# Reading a minibinder interface, edit by edit

The target is a nuclear transport factor 2 family protein from Pseudomonadota, possibly just one domain of it.

Target sequence: MQIQNHSDAVLIRTARAAQTAAIATGDFQAVASFWTEDITVRRALGQAVQGVKEALAALQPDDASVVPLVYQRETESVDVSADGLLAFEVGRWVGHPGEVQASPVIGGRYAAQWVKQDGRWRIRAEIFVALGKT

The starting design is a minibinder of 93 residues: NEEEEEDEELEKIVEFLEEIFEEQAKLADKMLKVLKSGGTLEDLEKVDKEFEKYDKMVEEFKKRMNDLAYNLTVGDKEKLKYKFLKKLEKRFQ

The predicted pose of the binder on its target:
Amino acid sequence: MQIQNHSDAVLIRTARAAQTAAIATGDFQAVASFWTEDITVRRALGQAVQGVKEALAALQPDDASVVPLVYQRETESVDVSADGLLAFEVGRWVGHPGEVQASPVIGGRYAAQWVKQDGRWRIRAEIFVALGKT
Amino acid sequence: NEEEEEDEELEKIVEFLEEIFEEQAKLADKMLKVLKSGGTLEDLEKVDKEFEKYDKMVEEFKKRMNDLAYNLTVGDKEKLKYKFLKKLEKRFQ
């Protein structure tokens, strides 16, 4: 049980990193592969989105007056349920103007619920919060 | 002058954005509880309805930014966006 949950936590960290890389390269089919069909995202600045179509649209600028930011996300912790079918991730996120090499201008924390479907971990829900704290 | 007026309005908009994030933080604990407990889509929708005030604040923020950018050239819009990002960086970094 603990060995399997440790392995699942590693798989989830890897999946988060892979999705983050896919976002950075604009591989939106890969990005969507990490979501459930009914994904819910509560954005740090923006309305909640429901489903893959809305979630993909939210990754692109939706307002010409808002400067595009490139987001980076990093997992801090993953807690896997005893049955190995549900997980809770907490992490940090930052937004960079233009490129990830530029200094971040905003950041905060996020939390996500992952579900295991057919042996694959997918995000079912997540919330991003902008924080001025450490 | 006009540049100082723009800067003052932009500062007020960034202060408003900070209020938006504070409102979001108040609701974040409820969302975290649902996510951590394995809550259903229906549970998430209940908490999401409590974001109505936050959503309205976000729309007001967008309107204020658009109003400030109204009638600006492309070059002046880019300057405004840069100033916004610098002010944001100052308040959150």
């Amino acid at each position: 049980m603990q060995i399997q949950n440790h392995s699942d936590a590693v798989l989830i960290r890897t999946a988060r990193a892979a999705q983050t890389a896919a976002i950075a390269t604009g591989d939106f089919q890969a990005v969507a592969s990490f979501w459930t069909e009914d994904i819910t995202v509560r954005r740090a600045l923006g309305q909640a989105v429901q489903g893959v179509k809305e979630a993909l649209a939210a990754l692109q600028p939706d307002d010409a007056s808002v400067v595009p930011l490139v987001y980076q996300r990093e997992t801090e912790s993953v807690d896997v349920s005893a049955d190995g079918l549900l997980a809770f991730e907490v992490g940090r996120w930052v937004g960079h103007p233009g490129e990830v090499q530029a200094s971040p201008v905003i950041g905060g924390r996020y939390a996500a619920q992952w579900v295991k479907q057919d042996g694959r971990w997918r995000i079912r829900a997540e919330i991003f919060v902008a924080l001025g704290k450490t | 002058n006009e540049e100082e007026e723009e800067d003052e309005e932009l500062e007020k908009i960034v202060e408003f954005l900070e209020e938006i994030f504070e409102e979001q933080a108040k609701l974040a604990d409820k969302m975290l509880k649902v996510l951590k407990s394995g809550g259903t889509l229906e549970d998430l929708e209940k908490v999401d309805k409590e974001f109505e005030k936050y959503d309205k604040m976000v729309e007001e923020f967008k309107k204020r930014m658009n109003d400030l950018a109204y009638n600006l050239t492309v070059g002046d819009k880019e300057k405004l966006k840069y100033k916004f990002l610098k002010k944001l960086e100052k308040r959150f970094q």

Its three helices lie against the target's strands and neighbouring loops. Helix 1 runs from the target's Leu45 across to Phe88 and Gln113, helix 2 faces the target's Arg42 through Gln47, and helix 3 rests on its Val67, Val105 and Ile106.

Every complex here is a computer model, and every binding outcome is a prediction rather than a measurement. Each variant is made from the incumbent, the best design so far, and compared with it. Edits are always in the binder.

## Around the target's Arg42, Leu45 and Val67

What happens with Phe51→Gly, in helix 2?

Prediction: The variant is expected to be a weaker binder. The ring packs against the target's Arg42, which glycine hardly reaches, and the binder's Leu17 and Val58 also let go of target Leu45. Lost packing and glycine's poor fit in helices may both contribute.

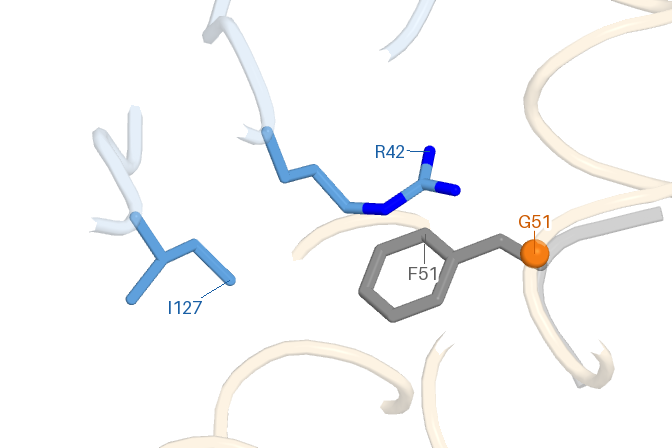
Phe51→Gly near the target's Arg42 and Ile127, with the old side chain gray, the new one orange and target residues blue. Dashes in these pictures mark polar contacts in a single prediction; a bond that most other predictions lack is treated as absent in the text.

How does Leu17→Phe fare in helix 1?

Prediction: A far weaker binder is expected. Leucine rests on the target's Leu45, but with phenylalanine the model cannot place the binder reliably. The rigid ring may be too bulky here.

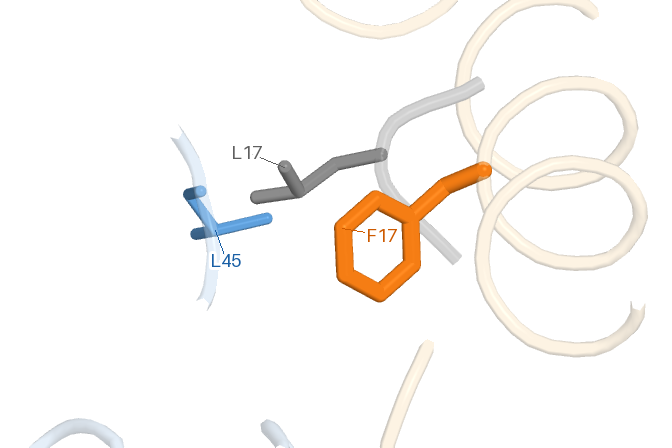
Leu17→Phe beside the target's Leu45.

What about Phe84→Tyr, in helix 3?

Prediction: This one is expected to be a stronger binder, and it becomes the incumbent. Phenylalanine has no steady partner, whereas tyrosine packs on the target's Val67. The binder's Phe21 also gains target Leu45, and Phe92 gains target Ile106. The hydroxyl may settle the ring at a partly exposed edge, improving the fit enough to offset the binder's Lys62 nearing the like-charged target Arg43.

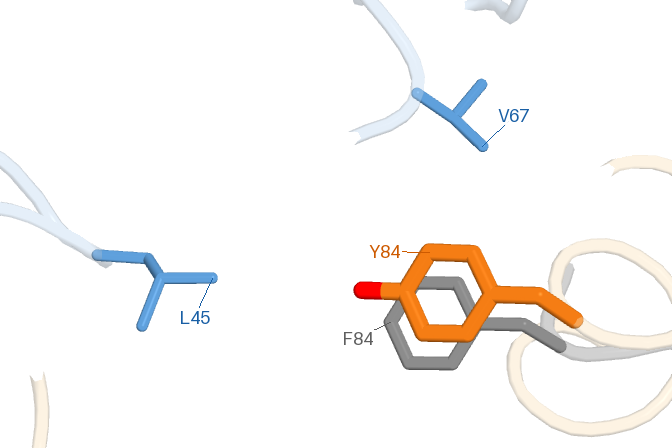
Phe84→Tyr with the target's Leu45 and Val67.

What does Met65→His do in helix 2?

Prediction: The design is expected to bind far more weakly. Methionine only grazes the target's Ser65, yet histidine leaves no dependable binding arrangement. So faint a contact cannot explain this; perhaps the polar ring disturbs the binder's own core.

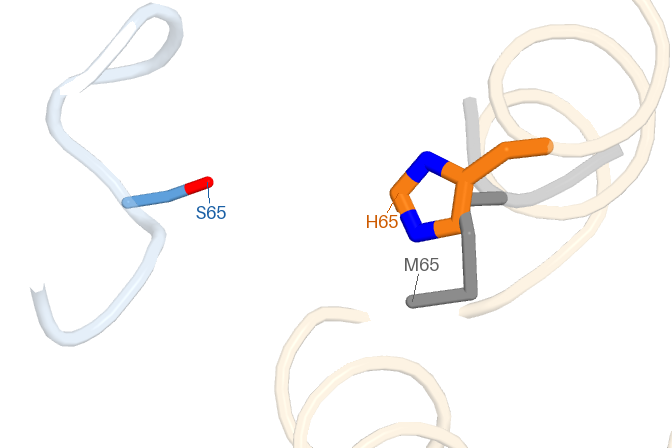
Met65→His near the target's Ser65.

And Phe61→Tyr, one turn earlier?

Prediction: Expect a weaker binder. Both rings pack on the target's Leu45, and the only loss is the like-charge encounter between binder Lys62 and target Arg43. The contacts offer no explanation, though burying a hydroxyl could be costly.

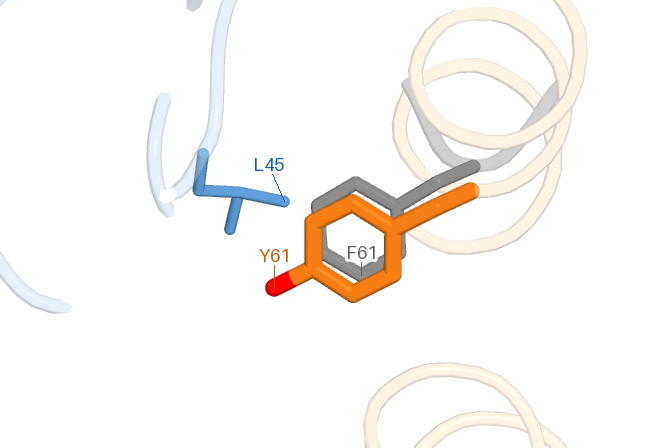
Phe61→Tyr beside the target's Leu45.

## The target's strands and their edges

Where does Leu32→Ala, in helix 1, lead?

Prediction: To what is expected to be a stronger binder, so the edit is kept. Leucine packs on the target's Ala111, while alanine meets its Phe88. The binder's Leu35 adds target Ala112 and Phe51 adds target Ile127, although Gln24 stops packing on target Ala44. A smaller side chain plausibly lets the helix sit closer to the strands.

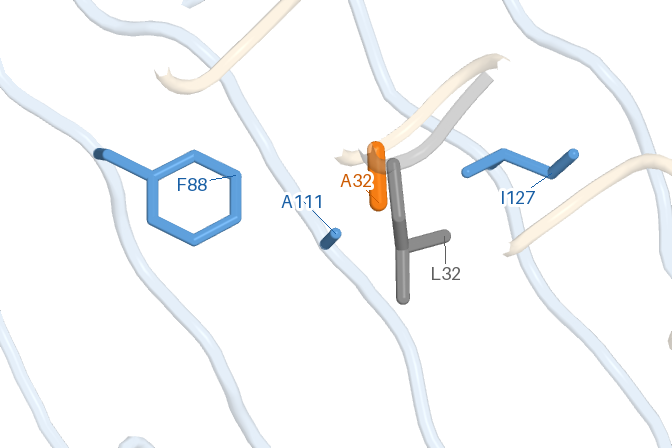
Leu32→Ala with the target's Phe88, Ala111 and Ile127.

How does Glu89→Asp play out in helix 3?

Prediction: The variant is expected to bind more weakly. Either acid touches the target's Val105, but the binder's Leu85, Phe92 and Gln93 lose their packing on target Val105, Ile106 and Pro104, respectively. Aspartate is shorter and less suited to helices, which may unsettle this end.

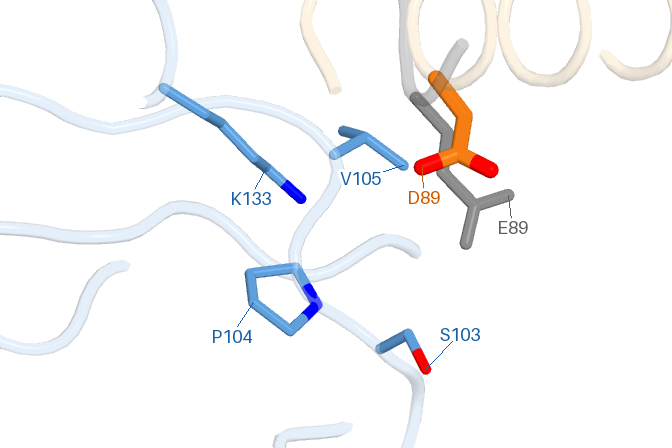
Glu89→Asp near the target's Ser103, Pro104, Val105 and Lys133.

What comes of Leu44→Ile, in helix 2?

Prediction: A stronger binder is expected, and this variant takes over as incumbent. Leucine brushes the target's Ala125, and isoleucine brushes Thr40 as well. More changes elsewhere: the binder's Phe21 packs on target Ala44, Val58 packs on target Leu45, and Gln24 trades hydrogen bonds to the backbone of target Arg43 and Phe128 for one to Ala44. The benefit is probably indirect, through a shift in how the helices sit.

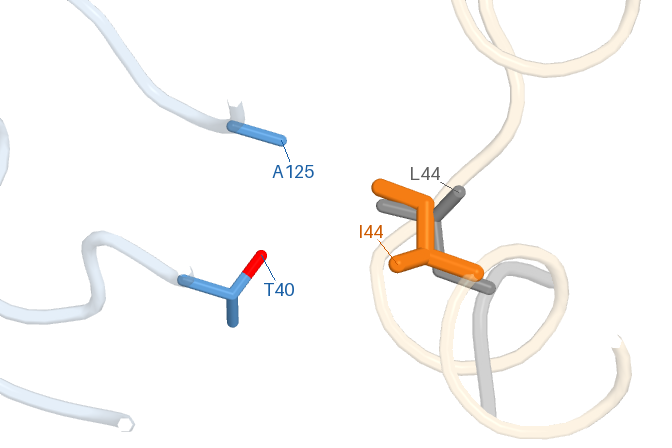
Leu44→Ile near the target's Thr40 and Ala125.

## Polar positions on helix 2

What is the effect of Asp48→Gln?

Prediction: This variant is expected to be a much weaker binder. Aspartate forms a salt bridge with the target's Arg42. Glutamine still hydrogen-bonds to that arginine and packs against it, but is neutral, which suggests the charge matters. The salt bridge from binder Lys36 to target Asp79 disappears too.

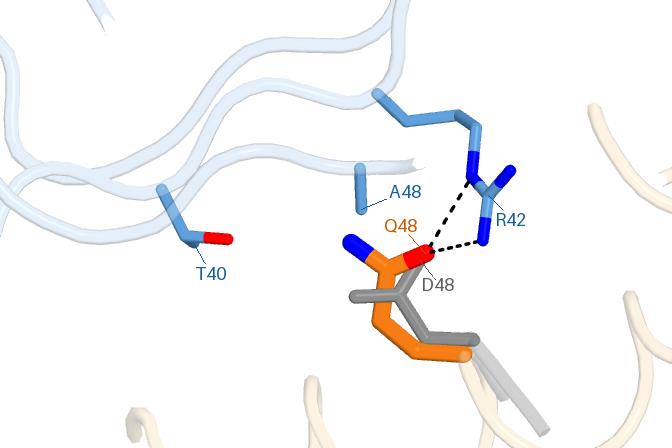
Asp48→Gln with the target's Thr40, Arg42 and Ala48.

What about Asn66→Lys?

Prediction: Binding is expected to stay about the same, and the incumbent remains. Asparagine has no steady target contact in the incumbent, and lysine only skims the target's Ser65. This peripheral position seems to contribute little either way.

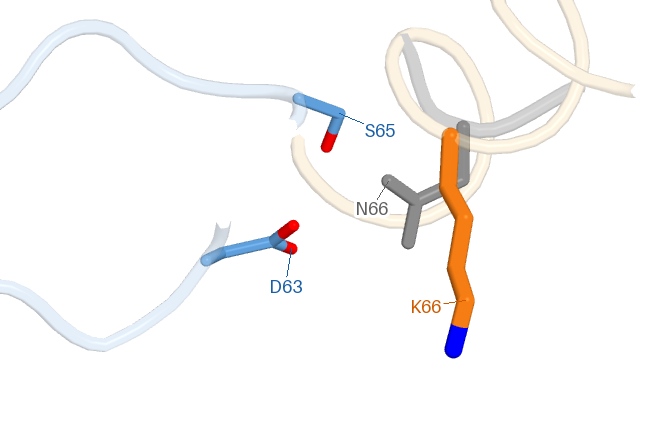
Asn66→Lys near the target's Asp63 and Ser65.

How does Tyr70→Lys turn out?

Prediction: The result is expected to be a far weaker binder. Neither residue holds a steady contact with the target, so there is no direct explanation. The binder's Phe21 and Gln24 lose target Ala44, and Lys36 loses target Asp79. Tyrosine may help maintain the binder's shape.

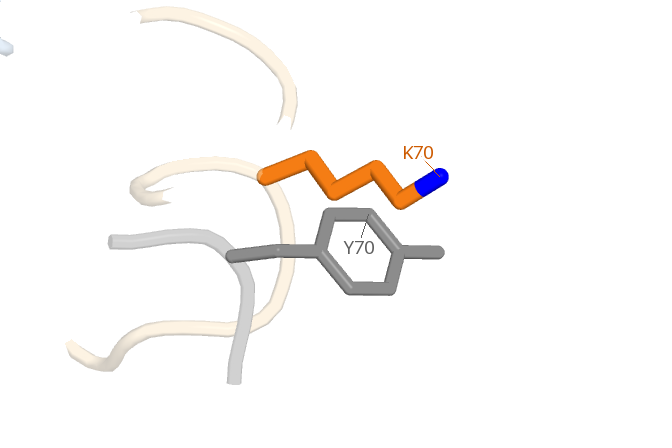
Tyr70→Lys, with no target residue close enough to be drawn.

## Along the target's Pro104 to Ile106 and Ile127 to Lys133

What does Gln93→Leu do at the binder's tail?

Prediction: No real change in binding is expected, so glutamine stays. Both residues pack on the target's Pro104, Val105 and Ile106, but leucine lacks the hydrogen bonds to target Ile106 and Lys133. Those bonds appear dispensable, perhaps because water competes for them at the tail.

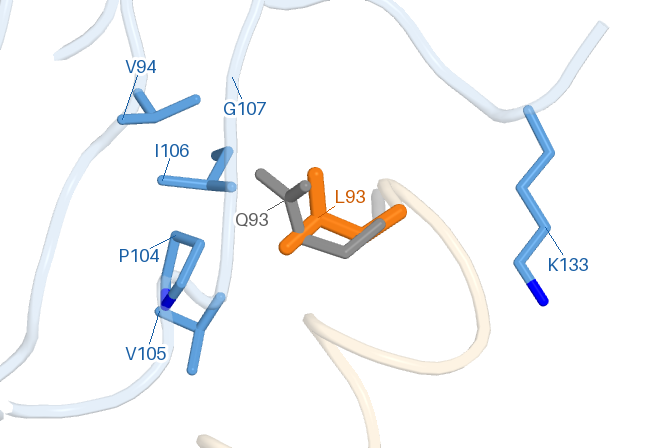
Gln93→Leu with the target's Val94, Pro104, Val105, Ile106, Gly107 and Lys133.

And Ala25→Leu, in helix 1?

Prediction: The variant is expected to roughly match the incumbent and is not adopted. Leucine packs on the target's Val129 and Leu131, which alanine only grazes. However, binder Phe51 loses target Ile127 and Tyr84 loses target Val67, so gains and losses may cancel.

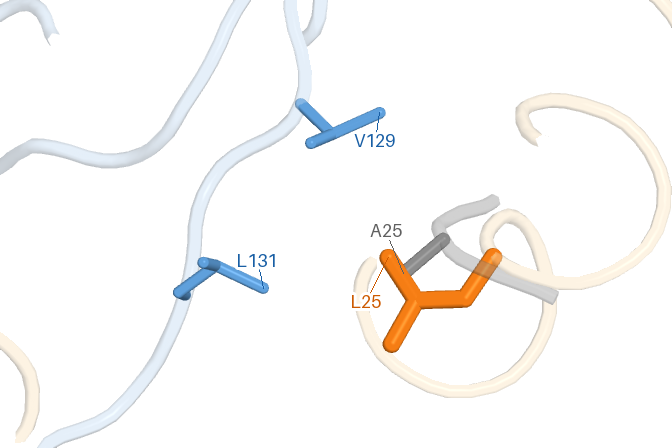
Ala25→Leu beside the target's Val129 and Leu131.

What follows from Gln24→Met, next door?

Prediction: It is expected to be a weaker binder. Glutamine packs on the target's Ala44 and hydrogen-bonds to its backbone. Methionine instead packs on target Arg42, Ile127 and Val129, and the binder's Tyr54 picks up nearby backbone hydrogen bonds. That exchange apparently falls short of what glutamine's amide provides.

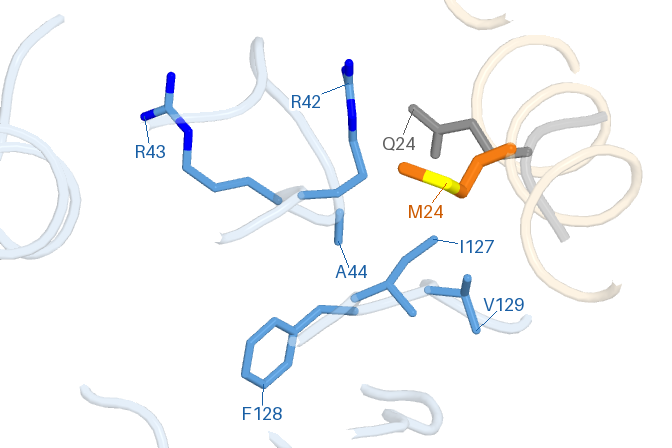
Gln24→Met with the target's Arg42, Arg43, Ala44, Ile127, Phe128 and Val129.

## Hydrophobic side chains across the helices

How does Leu35→His fare near the end of helix 1?

Prediction: Far weaker binding is expected. Leucine nestles against the target's Phe88, Ala111, Ala112 and Gln113, and its backbone hydrogen-bonds to Gln113. With histidine, no trustworthy pose emerges. A polar ring probably fits this largely nonpolar patch poorly.

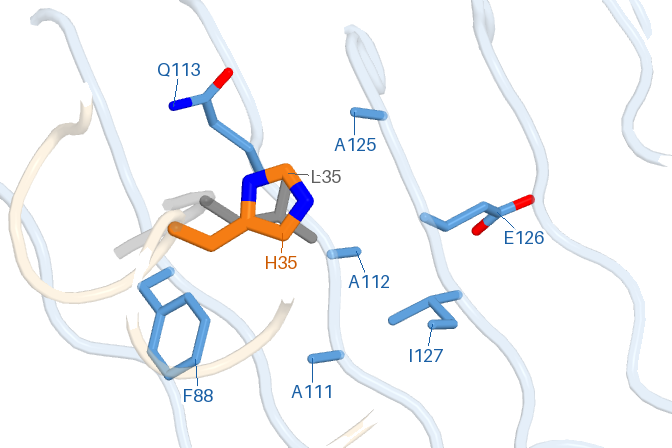
Leu35→His among the target's Phe88, Ala111, Ala112, Gln113, Ala125, Glu126 and Ile127.

What happens with Phe92→Leu, in helix 3?

Prediction: This design is expected to be a much weaker binder. Phenylalanine spans the target's Ile106, Leu131 and Gly132, while leucine loses Ile106 and scarcely reaches the others. Binder Phe21 also loses target Ile106. The ring's size and flat face seem to hold this cluster together.

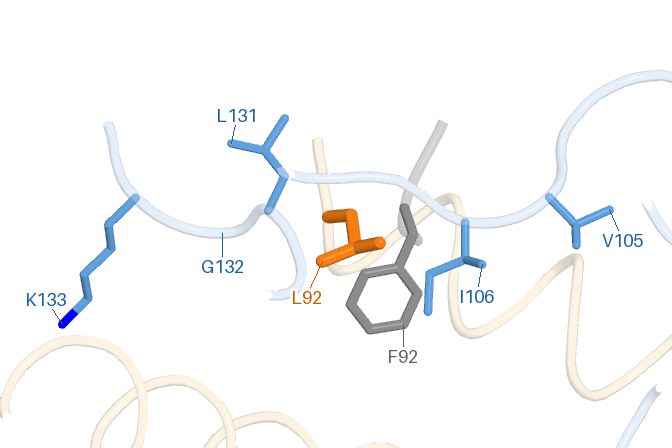
Phe92→Leu with the target's Val105, Ile106, Leu131, Gly132 and Lys133.

What does Phe51→Leu do in helix 2?

Prediction: A weaker binder is expected, and phenylalanine stays. Leucine keeps the packing on the target's Arg42 but drops Ile127. Together with the glycine variant, this suggests the site prefers a broad ring, which can lie against arginine and reach beyond it.

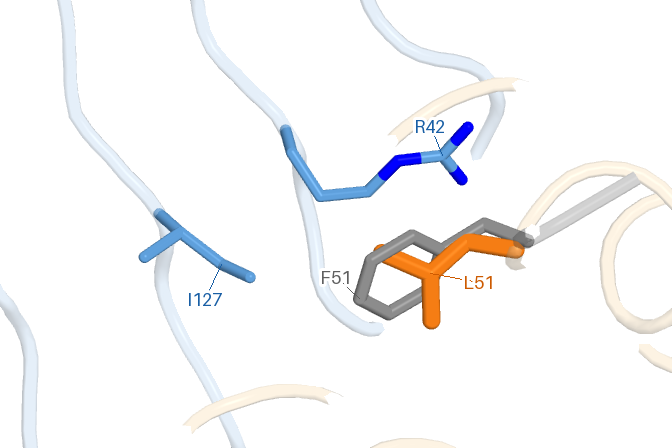
Phe51→Leu with the target's Arg42 and Ile127.

## What this target wants

The best design carries Leu32→Ala/Leu44→Ile/Phe84→Tyr. It is expected to be a far stronger binder than the starting design, and its interface is modelled with confidence.

Final sequence: NEEEEEDEELEKIVEFLEEIFEEQAKLADKMAKVLKSGGTLEDIEKVDKEFEKYDKMVEEFKKRMNDLAYNLTVGDKEKLKYKYLKKLEKRFQ

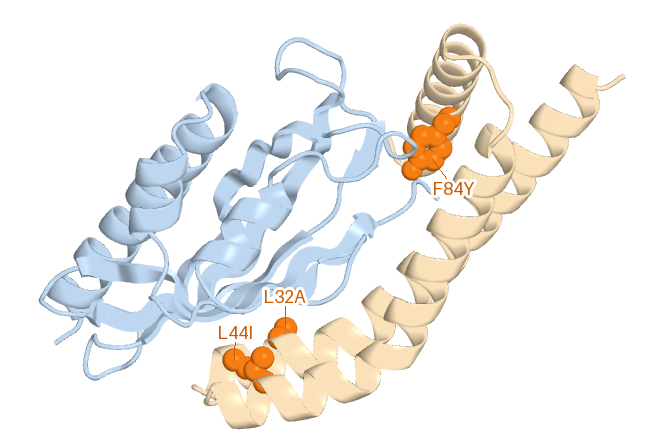
The whole final complex, with the target pale blue, the binder pale orange and side chains that differ from the start as orange spheres.

The predictions favor well-fitted hydrophobic side chains on the binder: Leu35 on the target's Phe88 patch, Phe51 across target Arg42 and Ile127, and Phe92 against target Ile106 and Leu131. They also prefer a small alanine at binder position 32, isoleucine at 44 and tyrosine at 84, beside target Val67.

Among polar contacts, they favor the binder's negatively charged Asp48 at target Arg42 and its Gln24 amide at the backbone of target Ala44. Binder positions 25, 66 and 93 tolerate the substitutions tried.

On the binder, the models argue against histidine at 35 or 65, smaller residues at 51 or 92, a ring at 17, a hydroxyl at 61 and a shorter acid at 89. They also favor keeping Tyr70, a reminder that a residue can matter without steadily touching the target.